# Designing a nanobody against a Rap1a immunity protein domain

The binder covers a largely helical surface, where tyrosines and other hydrophobic side chains lie between loops carrying polar and charged groups. The target is a Rap1a immunity protein domain-containing protein from Methylococcaceae. The binder, a 126-residue nanobody, meets it mainly through the CDR3 loop, with help from CDR2 and the framework.

Target sequence: MKASKLILIATMLMPISANAGFNAFINGQKLHDKSTAYKSGDIDNAELYDAGAYVYYVMGVVDATIGSGLFCPQNITSDQAANVVSKYLNEHPELWSSSADSLVKAALMKEWPCPK

Starting nanobody: EVQLVESGGGVVQPGGSLRLSCAASGFTFSNYAMYWYRQAAGIERELIASIESDGEILYVKSVKGRFTISRDNSENTMYLQMNSLRAEDTGLYYCAKNPRENLSFYLVLLVPLDYWGQGTLVTVSS

Structure prediction before any mutation:
Amino acid sequence: MKASKLILIATMLMPISANAGFNAFINGQKLHDKSTAYKSGDIDNAELYDAGAYVYYVMGVVDATIGSGLFCPQNITSDQAANVVSKYLNEHPELWSSSADSLVKAALMKEWPCPK
Amino acid sequence: EVQLVESGGGVVQPGGSLRLSCAASGFTFSNYAMYWYRQAAGIERELIASIESDGEILYVKSVKGRFTISRDNSENTMYLQMNSLRAEDTGLYYCAKNPRENLSFYLVLLVPLDYWGQGTLVTVSS
Repeated sequence: MKASKLILIATMLMPISANAGFNAFINGQKLHDKSTAYKSGDIDNAELYDAGAYVYYVMGVVDATIGSGLFCPQNITSDQAANVVSKYLNEHPELWSSSADSLVKAALMKEWPCPK
Repeated sequence: EVQLVESGGGVVQPGGSLRLSCAASGFTFSNYAMYWYRQAAGIERELIASIESDGEILYVKSVKGRFTISRDNSENTMYLQMNSLRAEDTGLYYCAKNPRENLSFYLVLLVPLDYWGQGTLVTVSS
């Protein structure tokens, strides 16, 4: 077998993240930083803007993945999703270097598992 | 037709109290977050208090402890109890509704609000 075919096979077996370019705009650390304003008590406009940006990010991931079979909520509000994600981020600081969307998905999958 | 009608404004001395009302119609009031804004002369409207459909409340720091927001879903009415009024509280007070049902009030600065009342004037002067 020629070396070019072996290189092609190895490329097909390697994860996309190996030598891939762009993976995500923000990671869990950046998302968590925004989330600290969410339900934080006394609030100013800058904190309110950060909390809103956090909620919008979570909504975007929900909207992009709802109906895919990844998670199975019955009906949810943006606050219910935001609460679930905030709780998950706080419970898993070791994961904050991962992409923010993967952490949002993991939180949603944990809270709303699909039936078999 | 969505309608929001504020009432209860007036002239009071510093340290006085007023209670504002916002009568709502044309939508399912109980499903929407609601807001109080105020506008002093020459300044943009500023958020002062928010109340969710489930009763969760958020105040800006300048009014917390002095103002109390509440809602009566059976009367389709939101209230603002204003105590310990100061000269800087003078302005036109508006109510507004969230643009969608069950949308978090944390989005208030990121989404345009589409329905406002005409406002009720509060004047705090000695």

Numbering is sequential along each chain, not by an antibody scheme. All structures and binding effects are computed by a model rather than measured. Every change is to the binder, and each variant is built on and compared with the best design so far, replacing it only if it ranks better.

## CDR3 and the helical surface

What happens when Ser104 changes to Gly?

Result: The variant ranks worse. Serine hydrogen-bonds with the target's Ser78 and Asp79, whereas glycine makes no lasting contact. Other contacts shift too, so added loop flexibility may contribute.

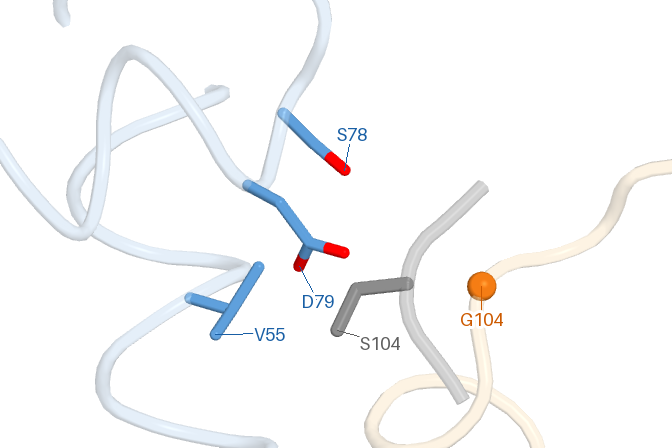
Ser104 to Gly, with the old side chain gray, the new residue orange and target Val55, Ser78 and Asp79 blue. Each close-up shows one of several predicted models, with close polar atoms joined by dashes; the text follows the consensus of the predictions, so the two can differ.

How does Tyr106 to Asn fare?

Result: It is predicted to bind far more weakly. Tyrosine nestles among target Tyr38, Lys39, Ile43 and Ala51 and hydrogen-bonds to the Lys39 backbone. Asparagine is probably too short to do this, though the variant has no reliable pose to inspect.

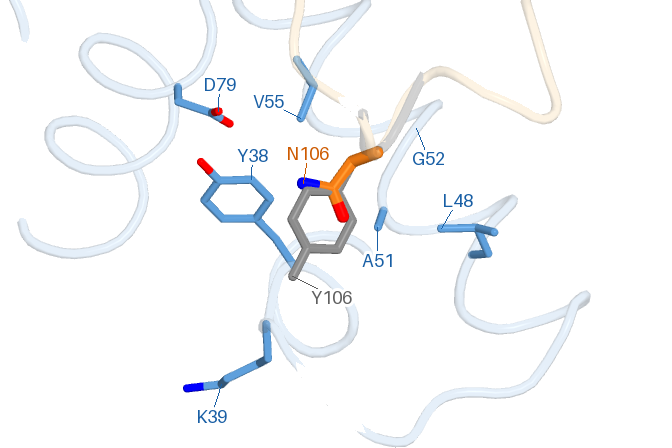
Tyr106 to Asn, near target Tyr38, Lys39 and Ala51.

What does Pro99 to Asn do?

Result: The ranking is about the same, so proline stays. Neither residue makes steady contact with the target.

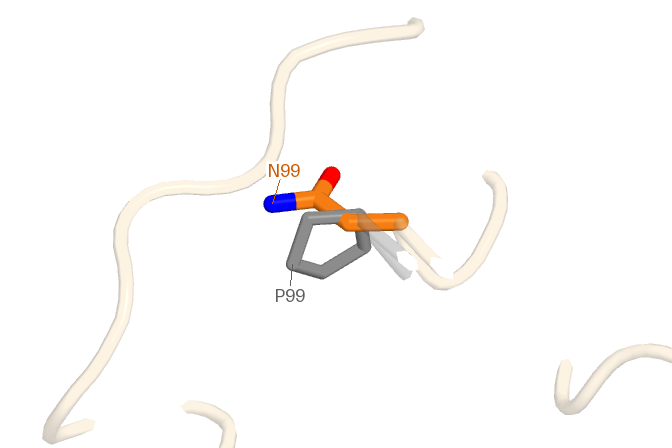
Pro99 to Asn, with no target residue close enough to draw.

What follows from Leu109 to Gly?

Result: The variant underperforms in silico. Leucine rests against target Asn45, Leu48 and Tyr49. Glycine gives up these contacts, presumably leaving hydrophobic surface uncovered.

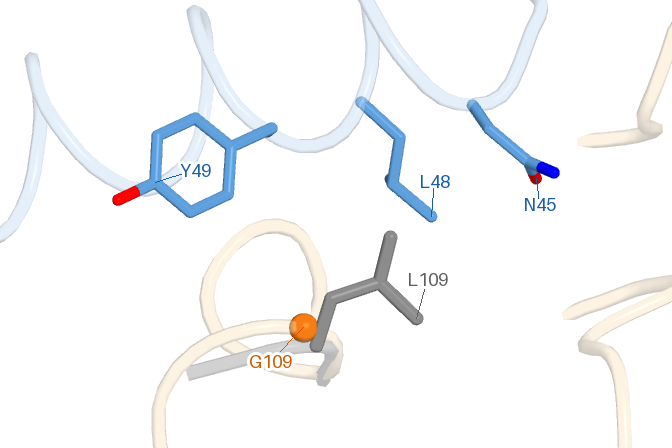
Leu109 to Gly, beside target Asn45, Leu48 and Tyr49.

How does Tyr106 to Leu compare?

Result: It comes out far behind in the prediction, with no dependable pose. Hydrophobicity alone seems insufficient here: leucine lacks tyrosine's reach, its flat face and its hydroxyl for bonding to target Lys39.

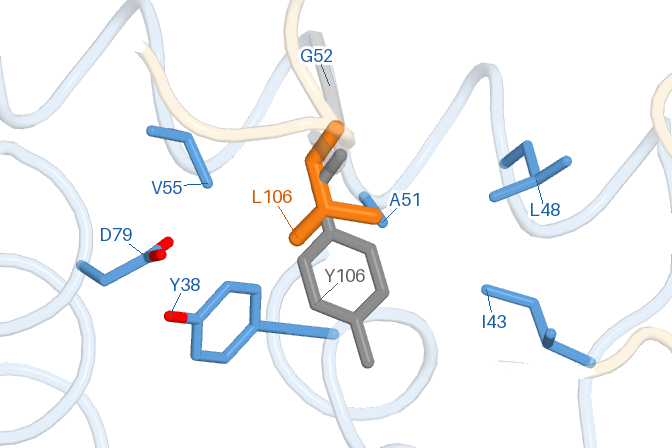
Tyr106 to Leu, near target Tyr38, Ile43 and Ala51.

What about Leu103 to Asn, Leu107 to Asp and Leu110 to Asp together?

Result: The variant is far inferior by the score, and its placement is uncertain. The leucines collectively cover target Tyr49, Gly52, Val55, Tyr56 and Met59. Burying charged or polar groups on this hydrophobic patch is probably costly, though the changes cannot be judged separately.

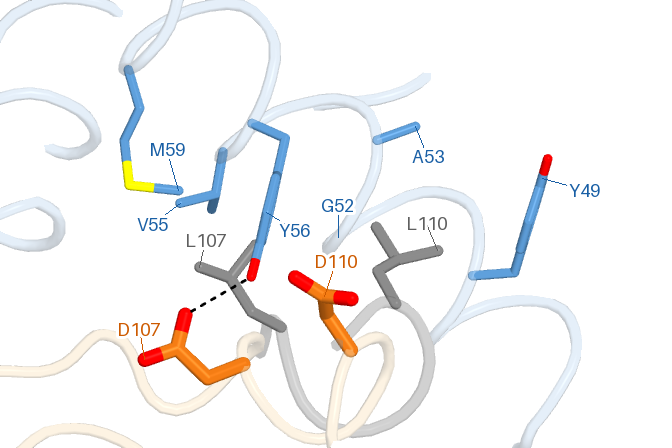
Leu107 to Asp and Leu110 to Asp, near target Tyr49, Val55, Tyr56 and Met59.

How do Leu109 to Phe, Leu110 to Tyr and Val111 to Pro fare?

Result: Together they rank far worse, and no trustworthy pose emerges. The leucines lie against the target around Leu48, Tyr49 and Gly52, while valine grazes its Tyr56. The rings may crowd each other, or proline may distort the loop.

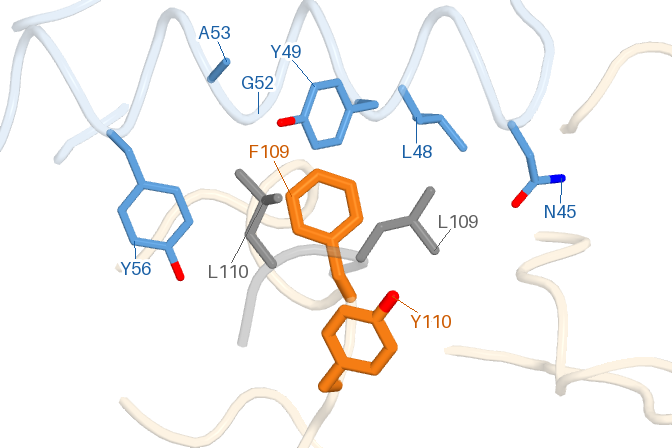
Leu109 to Phe and Leu110 to Tyr, near target Leu48, Tyr49 and Tyr56.

What is the effect of Ser104 to Leu?

Result: Predicted binding is far weaker, and the model cannot place the binder reliably. Leucine lacks serine's hydroxyl for bonding to target Asp79. Since glycine costs less, bulk is probably an additional problem.

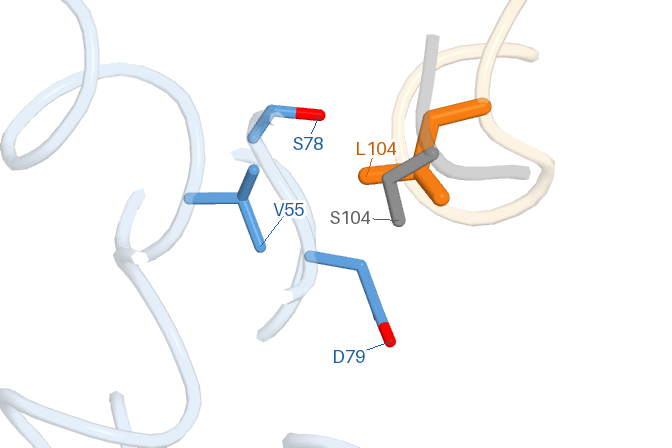
Ser104 to Leu, beside target Val55, Ser78 and Asp79.

Where does Leu110 to Phe rank?

Result: It comes out ahead in the prediction and is carried forward. Leucine touches target Tyr49, Gly52 and Tyr56, while phenylalanine touches Tyr49, Gly52 and Ala53. Small glycine and alanine residues leave room on a helix surface, which a flat, nonpolar ring may fill better.

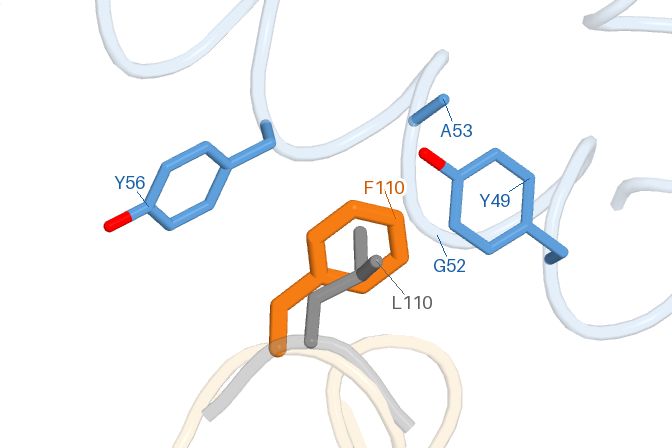
Leu110 to Phe, among target Tyr49, Gly52, Ala53 and Tyr56.

## CDR2 and CDR3 around the target's Lys39 loop

What happens with Glu56 to Trp, Phe105 to Pro and Val111 to Leu?

Result: The variant outperforms the best design so far in silico, and all three changes are kept. Glutamate touches target Lys39 but lies near the like-charged Asp79. Tryptophan keeps the Lys39 contact without that charge, possibly easing repulsion. Proline just brushes target Asp79, where phenylalanine has no steady contact, and leucine, like valine, only grazes target Tyr56. No single change can be credited.

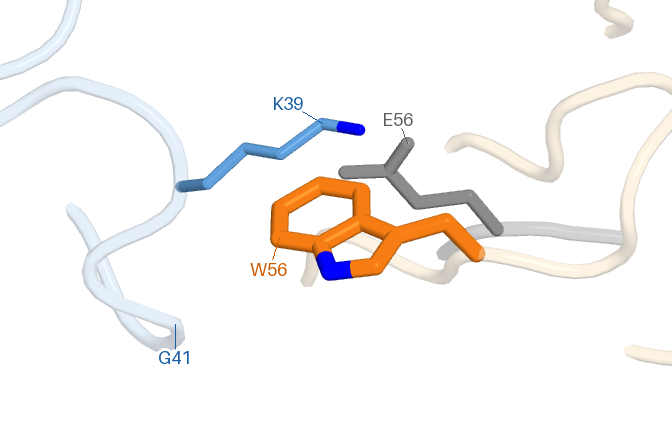
Glu56 to Trp, beside target Lys39 and Gly41.

What does Tyr106 to Phe do?

Result: The variant is predicted to bind more weakly. The ring still meets target Tyr38, Lys39 and Ala51, and also Ile43, but the hydrogen bond to the Lys39 backbone disappears. The penalty is smaller than with asparagine or leucine, suggesting that ring and hydroxyl both contribute.

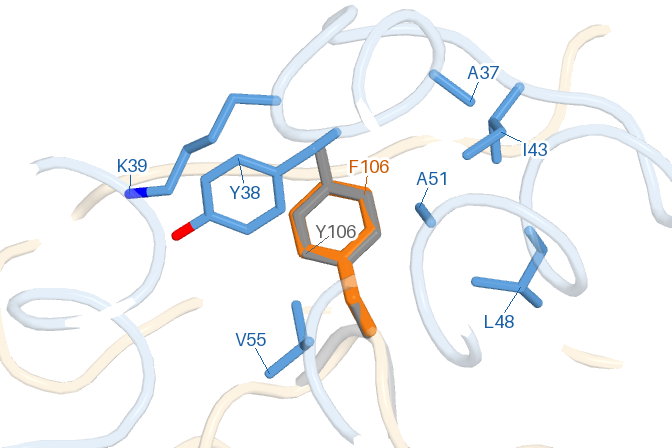
Tyr106 to Phe, among target Tyr38, Lys39, Ile43 and Ala51.

How do Trp56 to Gln, Tyr106 to Trp and Val108 to Lys perform together?

Result: They fall far behind in the prediction, leaving the pose uncertain. The replaced residues touch target Tyr38, Lys39, Leu48 and Ala51. Tryptophan may fit tyrosine's site poorly, or lysine may be ill suited to target Leu48, but neither effect is isolated.

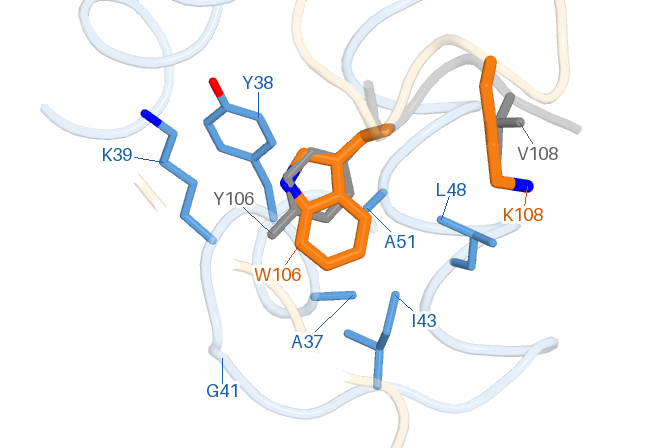
Tyr106 to Trp and Val108 to Lys, laid onto the earlier design's pose near target Tyr38, Lys39 and Leu48.

What about Trp56 to Lys, Val108 to Pro and Leu109 to Tyr?

Result: This combination ranks far worse and yields no reliable pose. Lysine could repel target Lys39, which tryptophan touches, while proline and tyrosine could disturb the fit against target Leu48 and Tyr49.

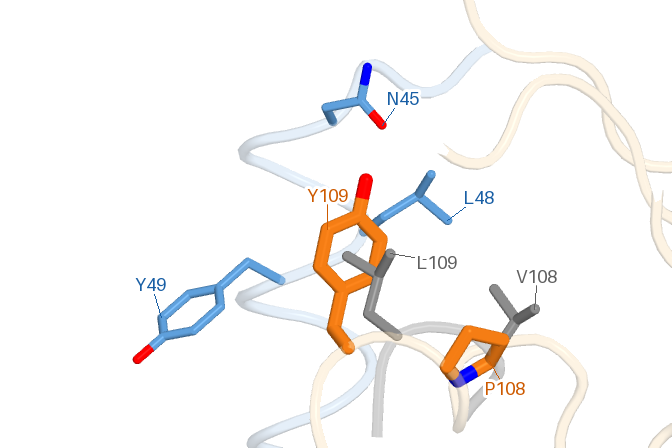
Leu109 to Tyr and Val108 to Pro, near target Asn45, Leu48 and Tyr49.

Where do Tyr59 to Leu, Tyr106 to His and Leu109 to Ile leave the design?

Result: It is far inferior by the score. Yet Leu59 keeps the backbone hydrogen bond with target Ile43 and also bonds with Gly41. His106 retains tyrosine's contacts, and Ile109 still touches target Leu48 and Tyr49. The contacts do not explain the drop.

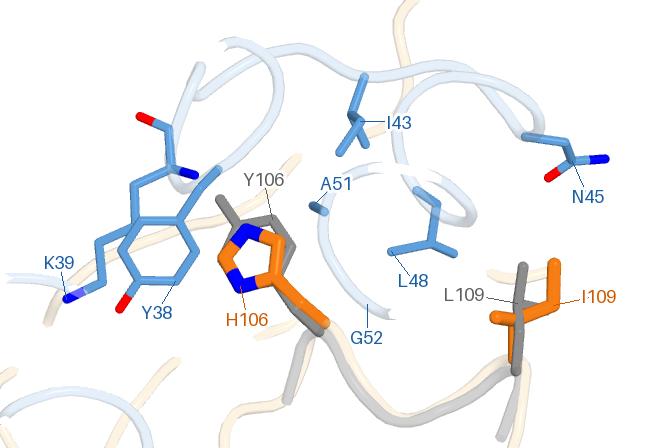
Tyr106 to His and Leu109 to Ile, near target Tyr38, Lys39 and Leu48.

## The helical patch and its flanking loops

What is the effect of Asn102 to Ser?

Result: The prediction is essentially level, and asparagine stays. Both residues touch target Thr77 and form backbone hydrogen bonds with Ser78, which probably depend little on the side chain.

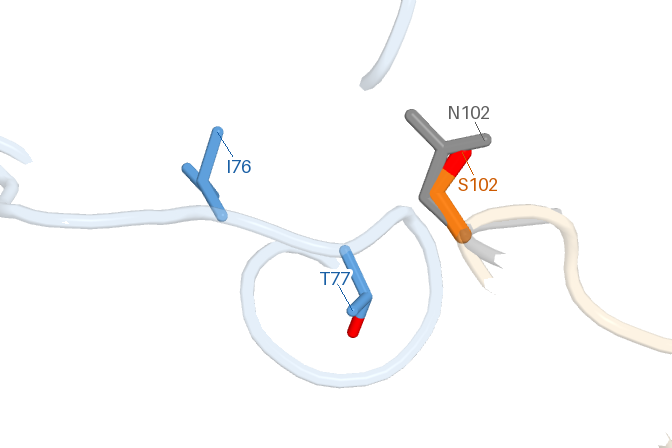
Asn102 to Ser, beside target Ile76 and Thr77.

How does Phe110 to Thr fare?

Result: It underperforms by a wide margin in silico, with no dependable placement. Phenylalanine now spans target Tyr49, Gly52, Ala53 and Tyr56. Threonine is probably too small and polar to cover this patch.

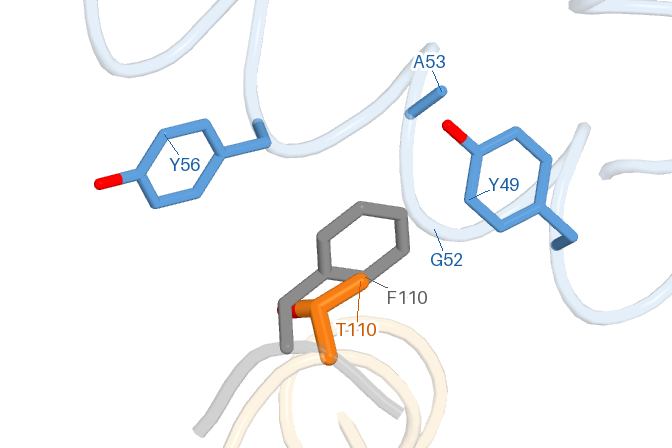
Phe110 to Thr, near target Tyr49, Gly52, Ala53 and Tyr56.

What follows from Tyr59 to Asn, in CDR2?

Result: The variant is predicted to bind more tightly and becomes the best design so far. Both residues make the same backbone hydrogen bond with target Ile43, while binder Leu103 loses its contact with target Met59. Nothing in these contacts accounts for the gain.

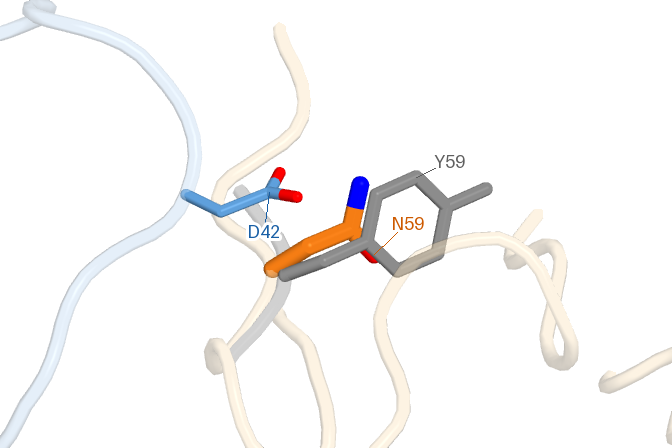
Tyr59 to Asn, beside target Asp42.

How does Tyr106 to Arg compare?

Result: It ranks worse, so tyrosine stays. Arginine still touches target Tyr38 and Ala51, hydrogen-bonds to the Tyr38 backbone and forms a salt bridge with Asp79. However, it loses tyrosine's contacts with target Lys39 and Ile43, and binder Trp56 trades Lys39 for Gly41. Its length and flat end may partly stand in for the ring.

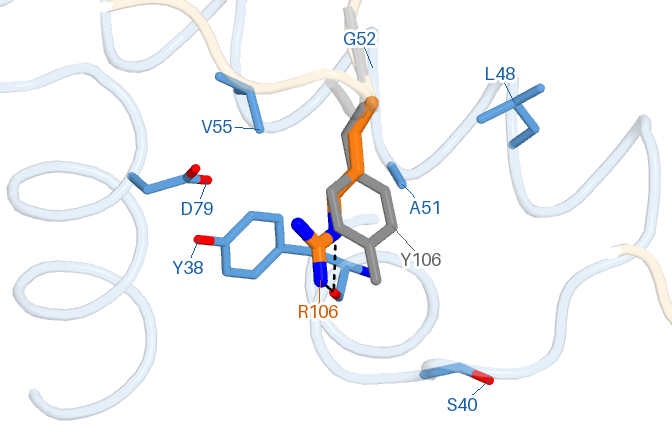
Tyr106 to Arg, near target Tyr38, Ala51 and Asp79.

## The whole interface

The best design overall carries Glu56 to Trp, Tyr59 to Asn, Phe105 to Pro, Leu110 to Phe and Val111 to Leu. It ranks far better than the start, and its interface is predicted with confidence.

Final sequence: EVQLVESGGGVVQPGGSLRLSCAASGFTFSNYAMYWYRQAAGIERELIASIESDGWILNVKSVKGRFTISRDNSENTMYLQMNSLRAEDTGLYYCAKNPRENLSPYLVLFLPLDYWGQGTLVTVSS

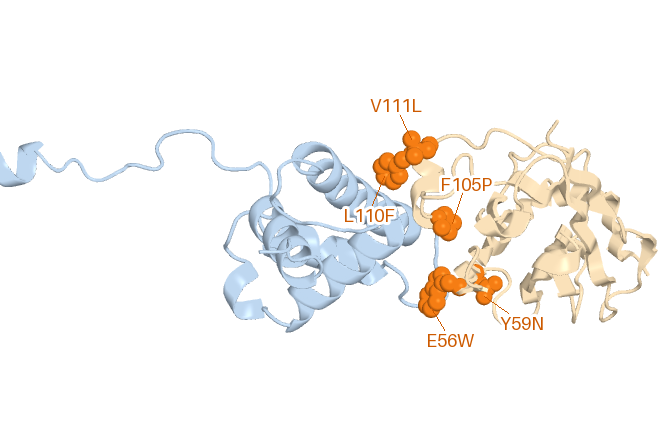
The final complex, with the target pale blue, the binder pale orange and side chains that differ from the start as orange spheres.

The predictions favor a CDR3 that combines hydrophobic cover with well-placed hydrogen bonds. In the binder, they prefer tyrosine at 106 to reach the target's Lys39 backbone, a small serine at 104 beside target Asp79, leucine at 109 against target Leu48 and Tyr49, and phenylalanine at 110 over target Gly52 and Ala53. Binder Leu107 and Val108 extend the nonpolar cover, though neither is tested alone. In CDR2, the predictions favor Asn59, and Trp56 in the company of Pro105 and Leu111.

They argue against replacing Tyr106, removing or enlarging the side chain at 104, and shrinking those at 109 or 110. Less directly, the combined changes warn against placing charges on the target's hydrophobic patch.